The target was a Y4mF family transcriptional regulator from Alteromonadales, or possibly one domain of it.

Target sequence: MLLEAKDTKTIGRIAKIVRQQQELDQTTAGAFAGCGINFVSQFENGKPTVQLEKALNVLNALGIRVYLDIPDSVSSNKLTELTGQSNHE

Starting nanobody, numbered sequentially along the chain: QVKLEESGGGLVQAGGSLRLSCAASGSISSIEWMGWFRQAPGKEREFVADILLSDGTTYYADSVKGRFTIYRDNYKNTVYLQMNSLKPEDTAVYYCNAFEEDDDYGYWGQGTQVTVSS

In silico complex, binder last:
Amino acid sequence: MLLEAKDTKTIGRIAKIVRQQQELDQTTAGAFAGCGINFVSQFENGKPTVQLEKALNVLNALGIRVYLDIPDSVSSNKLTELTGQSNHE
Amino acid sequence: QVKLEESGGGLVQAGGSLRLSCAASGSISSIEWMGWFRQAPGKEREFVADILLSDGTTYYADSVKGRFTIYRDNYKNTVYLQMNSLKPEDTAVYYCNAFEEDDDYGYWGQGTQVTVSS
């Protein structure tokens, strides 16, 4: 399922819901993501100044994949070179 | 090492007020944030509020905004949580927490019980 997440508050709430449905406490989820309960709690509460890399690590540890919906006007060849992905796949 | 000592908990009627205190001692020069979490029976521990000791910037959980105020003393080694308009759902053990911004675990106090009766 893809959800639009416009701000830290929305992203944090999504992470909390997914974590709780997996029956993980914040300490355990943090351990999977390589961070502590302080970070997980602040991230889930939507604190706007959290470290982006830690936020992505938490999302990834919960099985949440992050996608960027790129405007159609942007050349896909340059983006494919950056990510190593190819349309020929 | 850092030690955190909470005080100020107790029993209060709904609509009442309490002030929690947390005094930090030991190797406190590296501590950047202090704050409060709480844990109600049968629920996970949840963030309440924190404060950046250097400039006083604060953050609150939505459930306590407008009712709770976190602030620090002039020596930056004690933080307070003023809890107003208390509700029965605020009943919990309140834990003081202190940490560096990059420290994922920090230091924790032993907790102080707050009970709000209707």

All structures and binding outcomes described here came from computation, and none was measured.

The first mutant, F99L in the nanobody's CDR3, was a poorer predicted binder than the starting design. The replacement exchanged an aromatic ring for a smaller, branched hydrophobic side chain. Neither sequence could be placed on the target with confidence, so there were no contacts to explain the difference, and the starting sequence remained the working design.

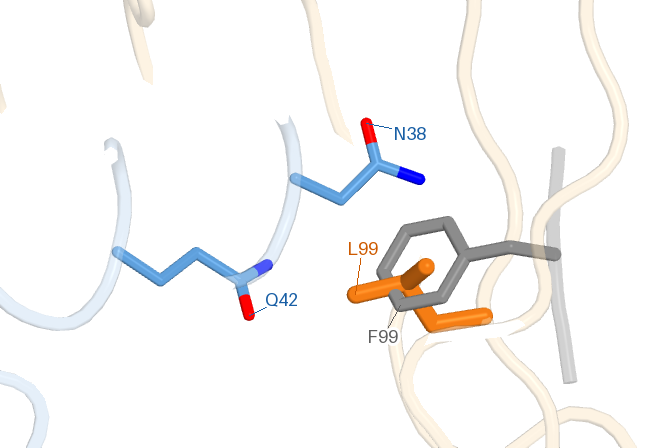
The binder's F99L is shown near target N38 and Q42, with the old side chain gray, the new one orange and target residues blue, as in all the close-ups. Dashes in these pictures mark polar contacts in a single prediction; only those that persist from model to model count as bonds in the text.

N97I+Y105L, also in CDR3, was predicted to be deleterious. It removed an amide and a phenol, both able to form hydrogen bonds, in favor of purely aliphatic groups. Again no reliable binding mode emerged, and the loss could not be assigned to either replacement.

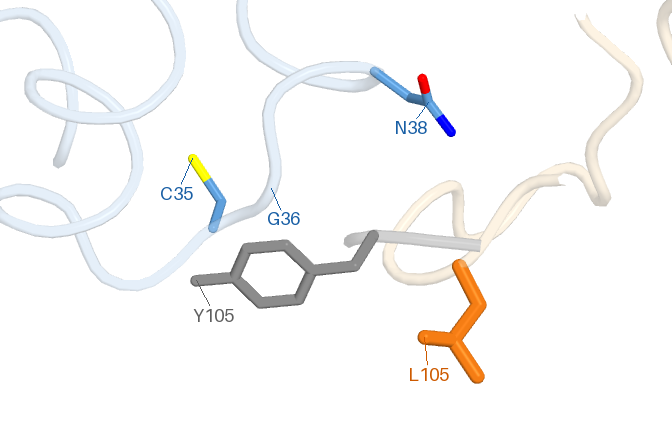
The binder's Y105L is shown with target C35, G36 and N38.

With W33T+D55S, predicted affinity decreased. CDR1 gave up a large indole and CDR2 a negative charge, each for a small hydroxyl-bearing side chain. The position of the nanobody on the target stayed uncertain, leaving this result without a structural explanation.

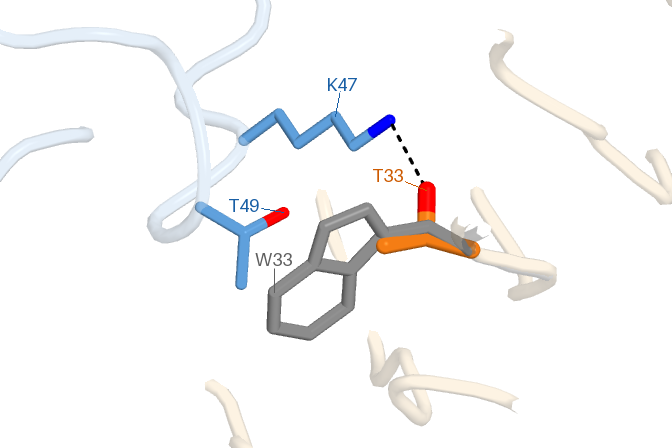
The binder's W33T is shown near target K47 and T49, with the old binder superimposed on the new pose.

Y59L+E100D was predicted to stabilize the complex greatly, and it became the working design. A defined binding mode now appeared, with L59 in CDR2 resting against target Q42, N45 and K47. These residues have polar ends, but their methylene groups offer a surface on which a leucine can sit. D100 in CDR3 made no persistent contact with the target. That made leucine the more obvious candidate for the gain, although the shorter acid could have changed the shape of CDR3, and the two were not tested separately.

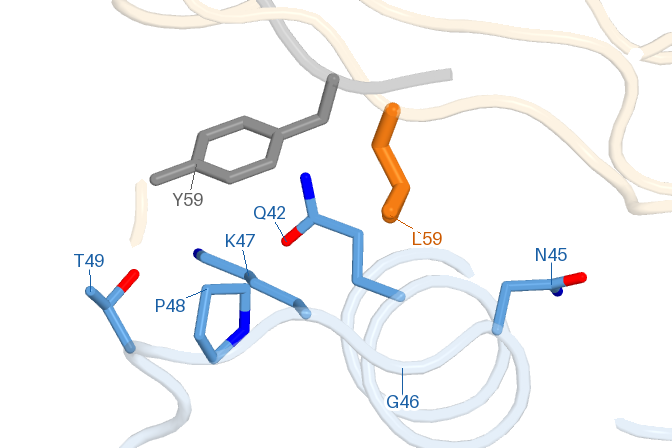
The binder's Y59L is shown with target Q42 and the stretch from N45 to T49.

F99M+D104E brought a large predicted loss. In the working design, F99 lay against target N38 and Q42, while D104 touched target C35 and formed a salt bridge with target K54. The mutant no longer had a well-defined pose. Both replacements look conservative, but methionine lacks a flat face to lay against amide side chains, and glutamate carries its charge one carbon farther out. Either could have spoiled the fit.

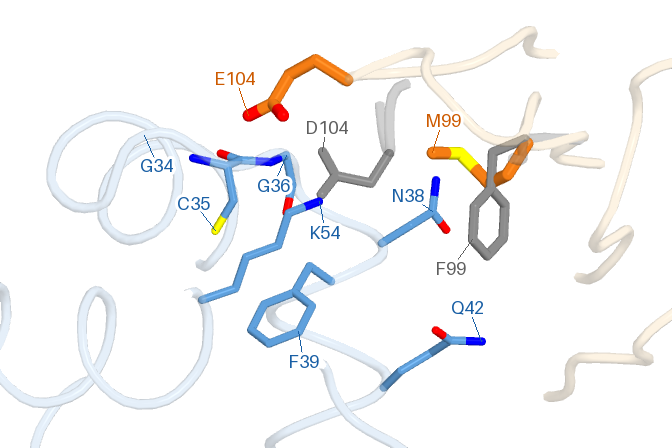
The binder's F99M+D104E is overlaid on the earlier pose, with target C35, N38, Q42 and K54 among the residues drawn.

The mutant L59Y+D104E was a much poorer predicted binder, and its placement was likewise uncertain. It restored the original tyrosine where leucine had met target Q42, N45 and K47, and again lengthened the acid that had paired with target K54. The result was consistent with a preference for leucine at 59, but D104E was shared with the previous mutant and might have accounted for both losses.

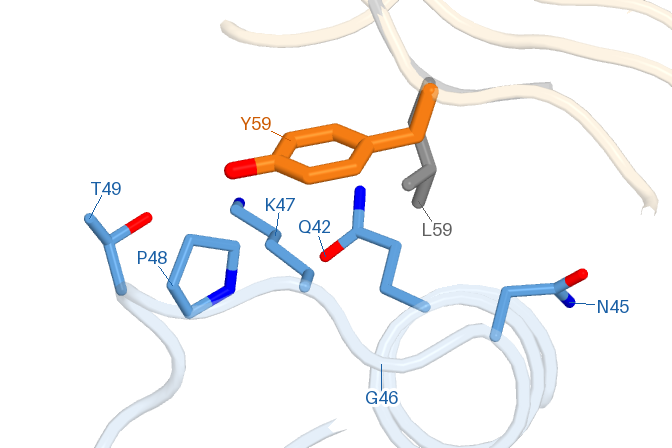
The binder's L59Y is shown with target Q42, N45, K47 and their neighbors.

Y105F was predicted to be neutral, and the working design kept its tyrosine. Y105 had only grazed target N38, and F105 made no lasting contact. Since the two side chains differ only by a hydroxyl, that group apparently contributed little.

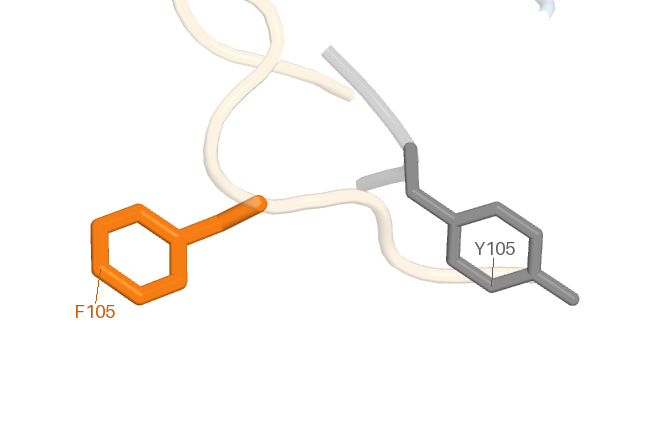
The binder's Y105F is shown with the old binder superimposed on the new pose and no target residue near enough to draw.

F99N was predicted to destabilize the complex severely. The phenyl ring had covered target N38 and Q42, and with asparagine in its place no dependable pose remained. An amide might seem a natural partner for two other amides, but it offers less surface and needs precise geometry to repay the cost of shedding water. This single replacement suggested that the patch was better served by a broad nonpolar face.

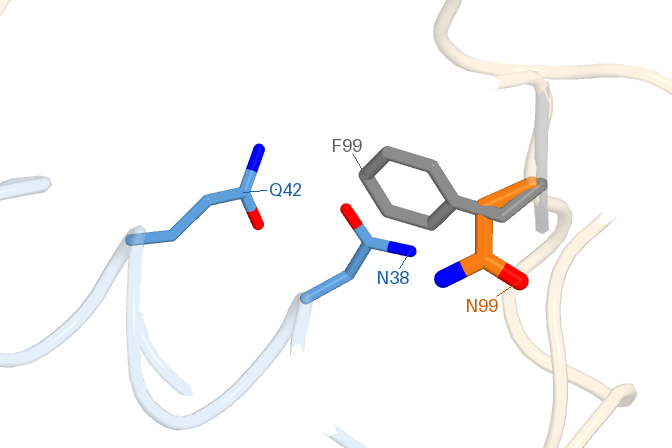
The binder's F99N is overlaid on the earlier pose beside target N38 and Q42.

For Y105G, predicted affinity fell sharply. The defined binding mode disappeared, although the tyrosine had made only marginal contact with target N38. Because phenylalanine had been tolerated here, a reasonable inference was that the ring supported the conformation of CDR3, whereas glycine removed that support and loosened the backbone.

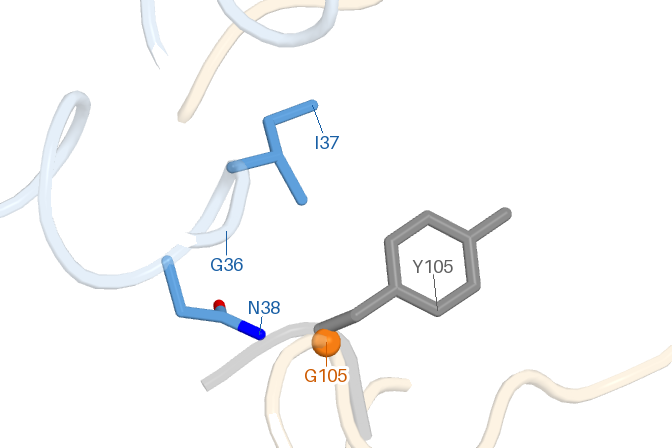
The binder's Y105G is overlaid on the earlier pose near target G36, I37 and N38.

L59N+F99G was predicted to be strongly deleterious. It put a polar group where leucine had lain against target Q42, N45 and K47, and deleted the ring over target N38 and Q42. The mutant could not be positioned reliably. Stripping nonpolar cover from around target Q42 was a plausible cause, though the share of each replacement was unknown.

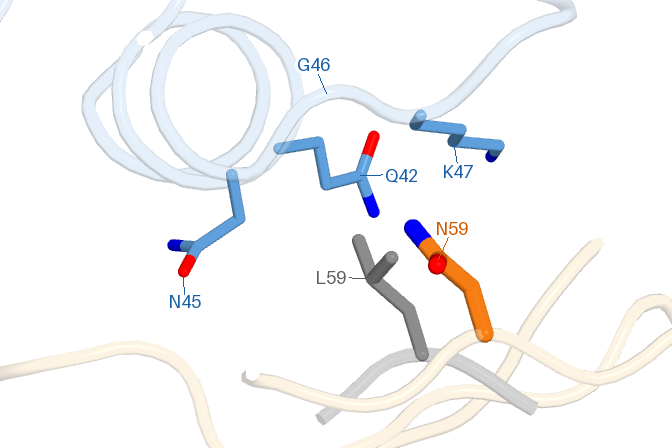
The binder's L59N is shown with target Q42, N45, G46 and K47.

A large predicted loss also followed W33A+F99A. W33 had leaned on target K47, and F99 on target N38 and Q42. Methyl groups could hardly fill the space left by two aromatic side chains, and no convincing pose was found. Since changing F99 alone had already been costly, this mutant said little about whether tryptophan itself was needed.

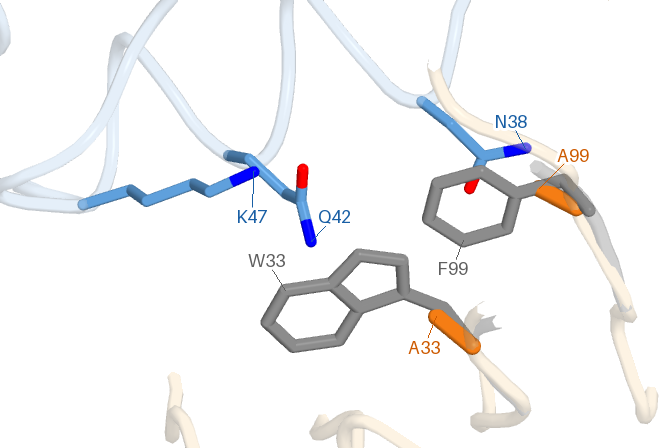
The binder's W33A+F99A is overlaid on the earlier pose with target N38, Q42 and K47.

E32D+W33Y, in CDR1, increased predicted affinity and was carried forward into the working design alongside Y59L+E100D. Where W33 had simply packed against target K47, Y33 formed a hydrogen bond to it. Tyrosine suits a lysine neighbor because it keeps an aromatic ring while adding an oxygen that can accept a hydrogen bond. Position 32 had no consistent target contact with either acid. Farther away, the nanobody's framework residue E44 gained a hydrogen bond to target Q20. The contacts pointed toward Y33, but no mutant isolated its effect.

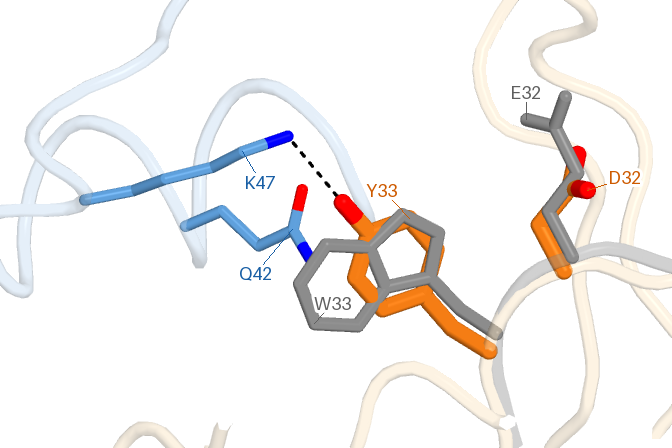
The binder's E32D+W33Y is shown with target Q42 and K47.

D104Y+G106S was predicted to destabilize the complex substantially. In the updated working design, neither of these CDR3 positions held a steady contact. In the mutant, Y104 packed against target K54 and S106 hydrogen-bonded to target N38. However, the binder's D102 lost its hydrogen bond to target Q51, and its E44 traded target Q20 for the backbone of target Q26. The new contacts may have come at the price of a shifted loop, or of losing a negative charge near target K54.

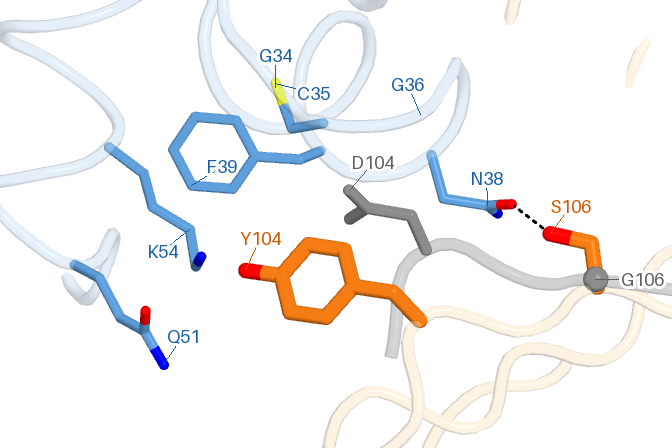
The binder's D104Y+G106S is shown with target N38, Q51, K54 and nearby residues.

L59Y+D104F gave a large decrease in predicted affinity. Y59 hydrogen-bonded to target K9 and to the backbone of target N45 and K47, and packed against target K47 and P48, while F104 found no steady partner. Elsewhere on the binder, F37 gained contact with target N38 and D50 formed a salt bridge with target K47. Against this, Y33 lost its hydrogen bond to target K47, and framework F47 came away from target S41 and N45. The larger tyrosine may have reseated the nanobody less favorably despite its own bonds, but removal of the aspartate could also have been responsible.

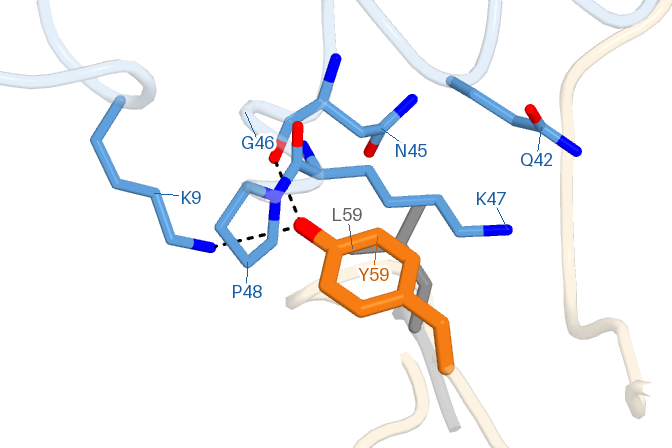
The binder's L59Y is shown with target K9, Q42, N45, G46, K47 and P48.

N97Y+D102S made a far poorer predicted binder. N97 had hydrogen-bonded to target N38 and D102 to target Q51, and the mutant had no trustworthy pose. Tyrosine and serine can both form hydrogen bonds, but the first is much bulkier than asparagine and the second is shorter than aspartate and uncharged. One or both probably failed to reproduce the original geometry.

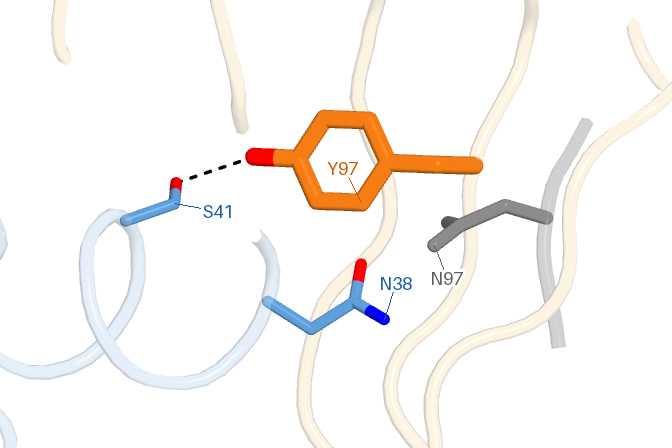
The binder's N97Y is shown with target N38 and S41.

The pair D50N+E101P was predicted to be highly deleterious. D50 in CDR2 had hydrogen-bonded to target Q42, and E101 in CDR3 had formed a salt bridge with target K47. Afterward the binding mode was undefined. The replacements removed two negative charges near that lysine, and proline also restricted the loop backbone, so electrostatics and conformation were both possible causes.

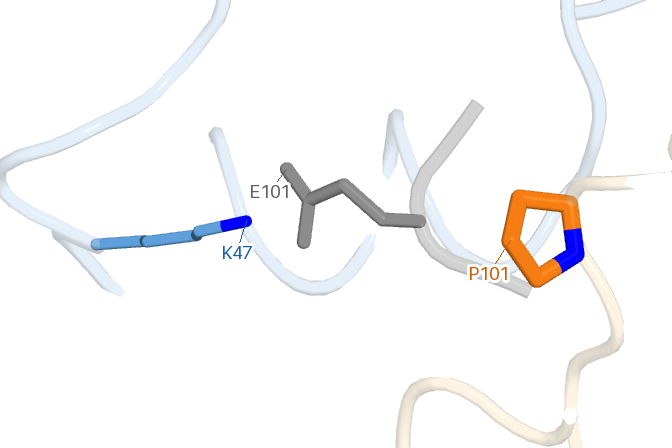
The binder's E101P is overlaid on the earlier pose beside target K47.

L59V+D104L resulted in a steep predicted loss, with no reliable pose. Valine is shorter than leucine and branches closer to the backbone, so it may not have reached across target Q42, N45 and K47. D104 had no steady contact to lose in this working design, yet every mutant that replaced it had fared badly. Each also carried a second replacement, so its importance remained an inference.

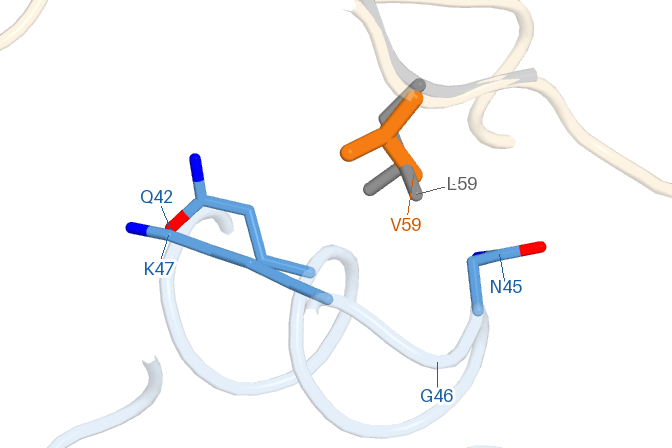
The binder's L59V is shown with target Q42, N45, G46 and K47.

D103L in CDR3 was predicted to be beneficial and joined the working design. Neither aspartate nor leucine at this position touched the target consistently, and the binder's D102 lost its hydrogen bond to target Q51, so direct contacts did not explain the gain. Removing one charge from a run of five acidic residues may have eased repulsion within the loop. In keeping with a small rearrangement, the neighboring D104 was again seen against target C35 and K54.

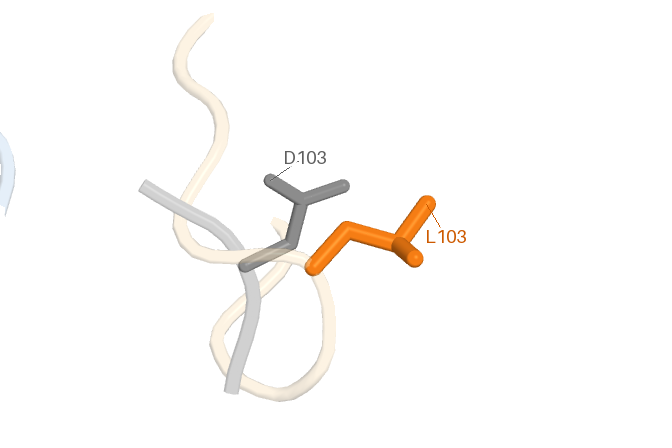
The binder's D103L is shown, with no target residue close enough to draw.

The best design of the run therefore carried E32D+W33Y+Y59L+E100D+D103L. It was a far better predicted binder than the starting nanobody, although confidence in its modelled interface was only moderate.

Final sequence: QVKLEESGGGLVQAGGSLRLSCAASGSISSIDYMGWFRQAPGKEREFVADILLSDGTTLYADSVKGRFTIYRDNYKNTVYLQMNSLKPEDTAVYYCNAFDEDLDYGYWGQGTQVTVSS

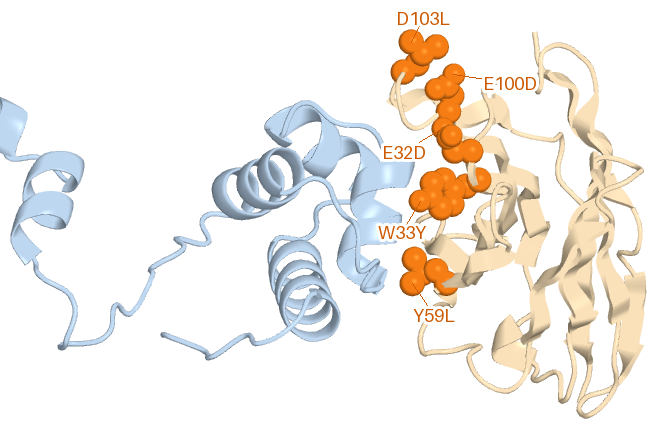
The whole final complex is shown with the target pale blue, the binder pale orange and the side chains that differ from the start as orange spheres.

The predictions favored a binder that covered the target's largely polar surface from I37 to K47 with well-fitted nonpolar side chains. On the binder, that meant phenylalanine at 99 over target N38 and Q42, and leucine at 59 against target Q42, N45 and K47. The framework extended this cover, with F37 on target I37 and S41, and F47 on target S41 and N45. Short polar side chains supplied hydrogen bonds, from N97 to target N38 and from D50 to target Q42.

Around this center, the favored design met the target's basic residues with acids and hydrogen-bond acceptors. The binder's Y33 and E101 engaged target K47, while its D104 paired with target K54 and bonded to the backbone of target G36. Framework E44 and D62 formed salt bridges with target R19 and R13, respectively. The binder's K65 lay close to the like charges of target K9 and R13, a possible liability that went untested.

The predictions argued against giving up the ring at binder position 99 or putting glycine at 105, where either tyrosine or phenylalanine served. Less directly, since the evidence came from paired replacements, they discouraged changing L59, D104 or the polar partners of target N38, Q42 and K47. They favored leucine over aspartate at 103, and gave no reward for new contacts that came with disruption elsewhere in the interface.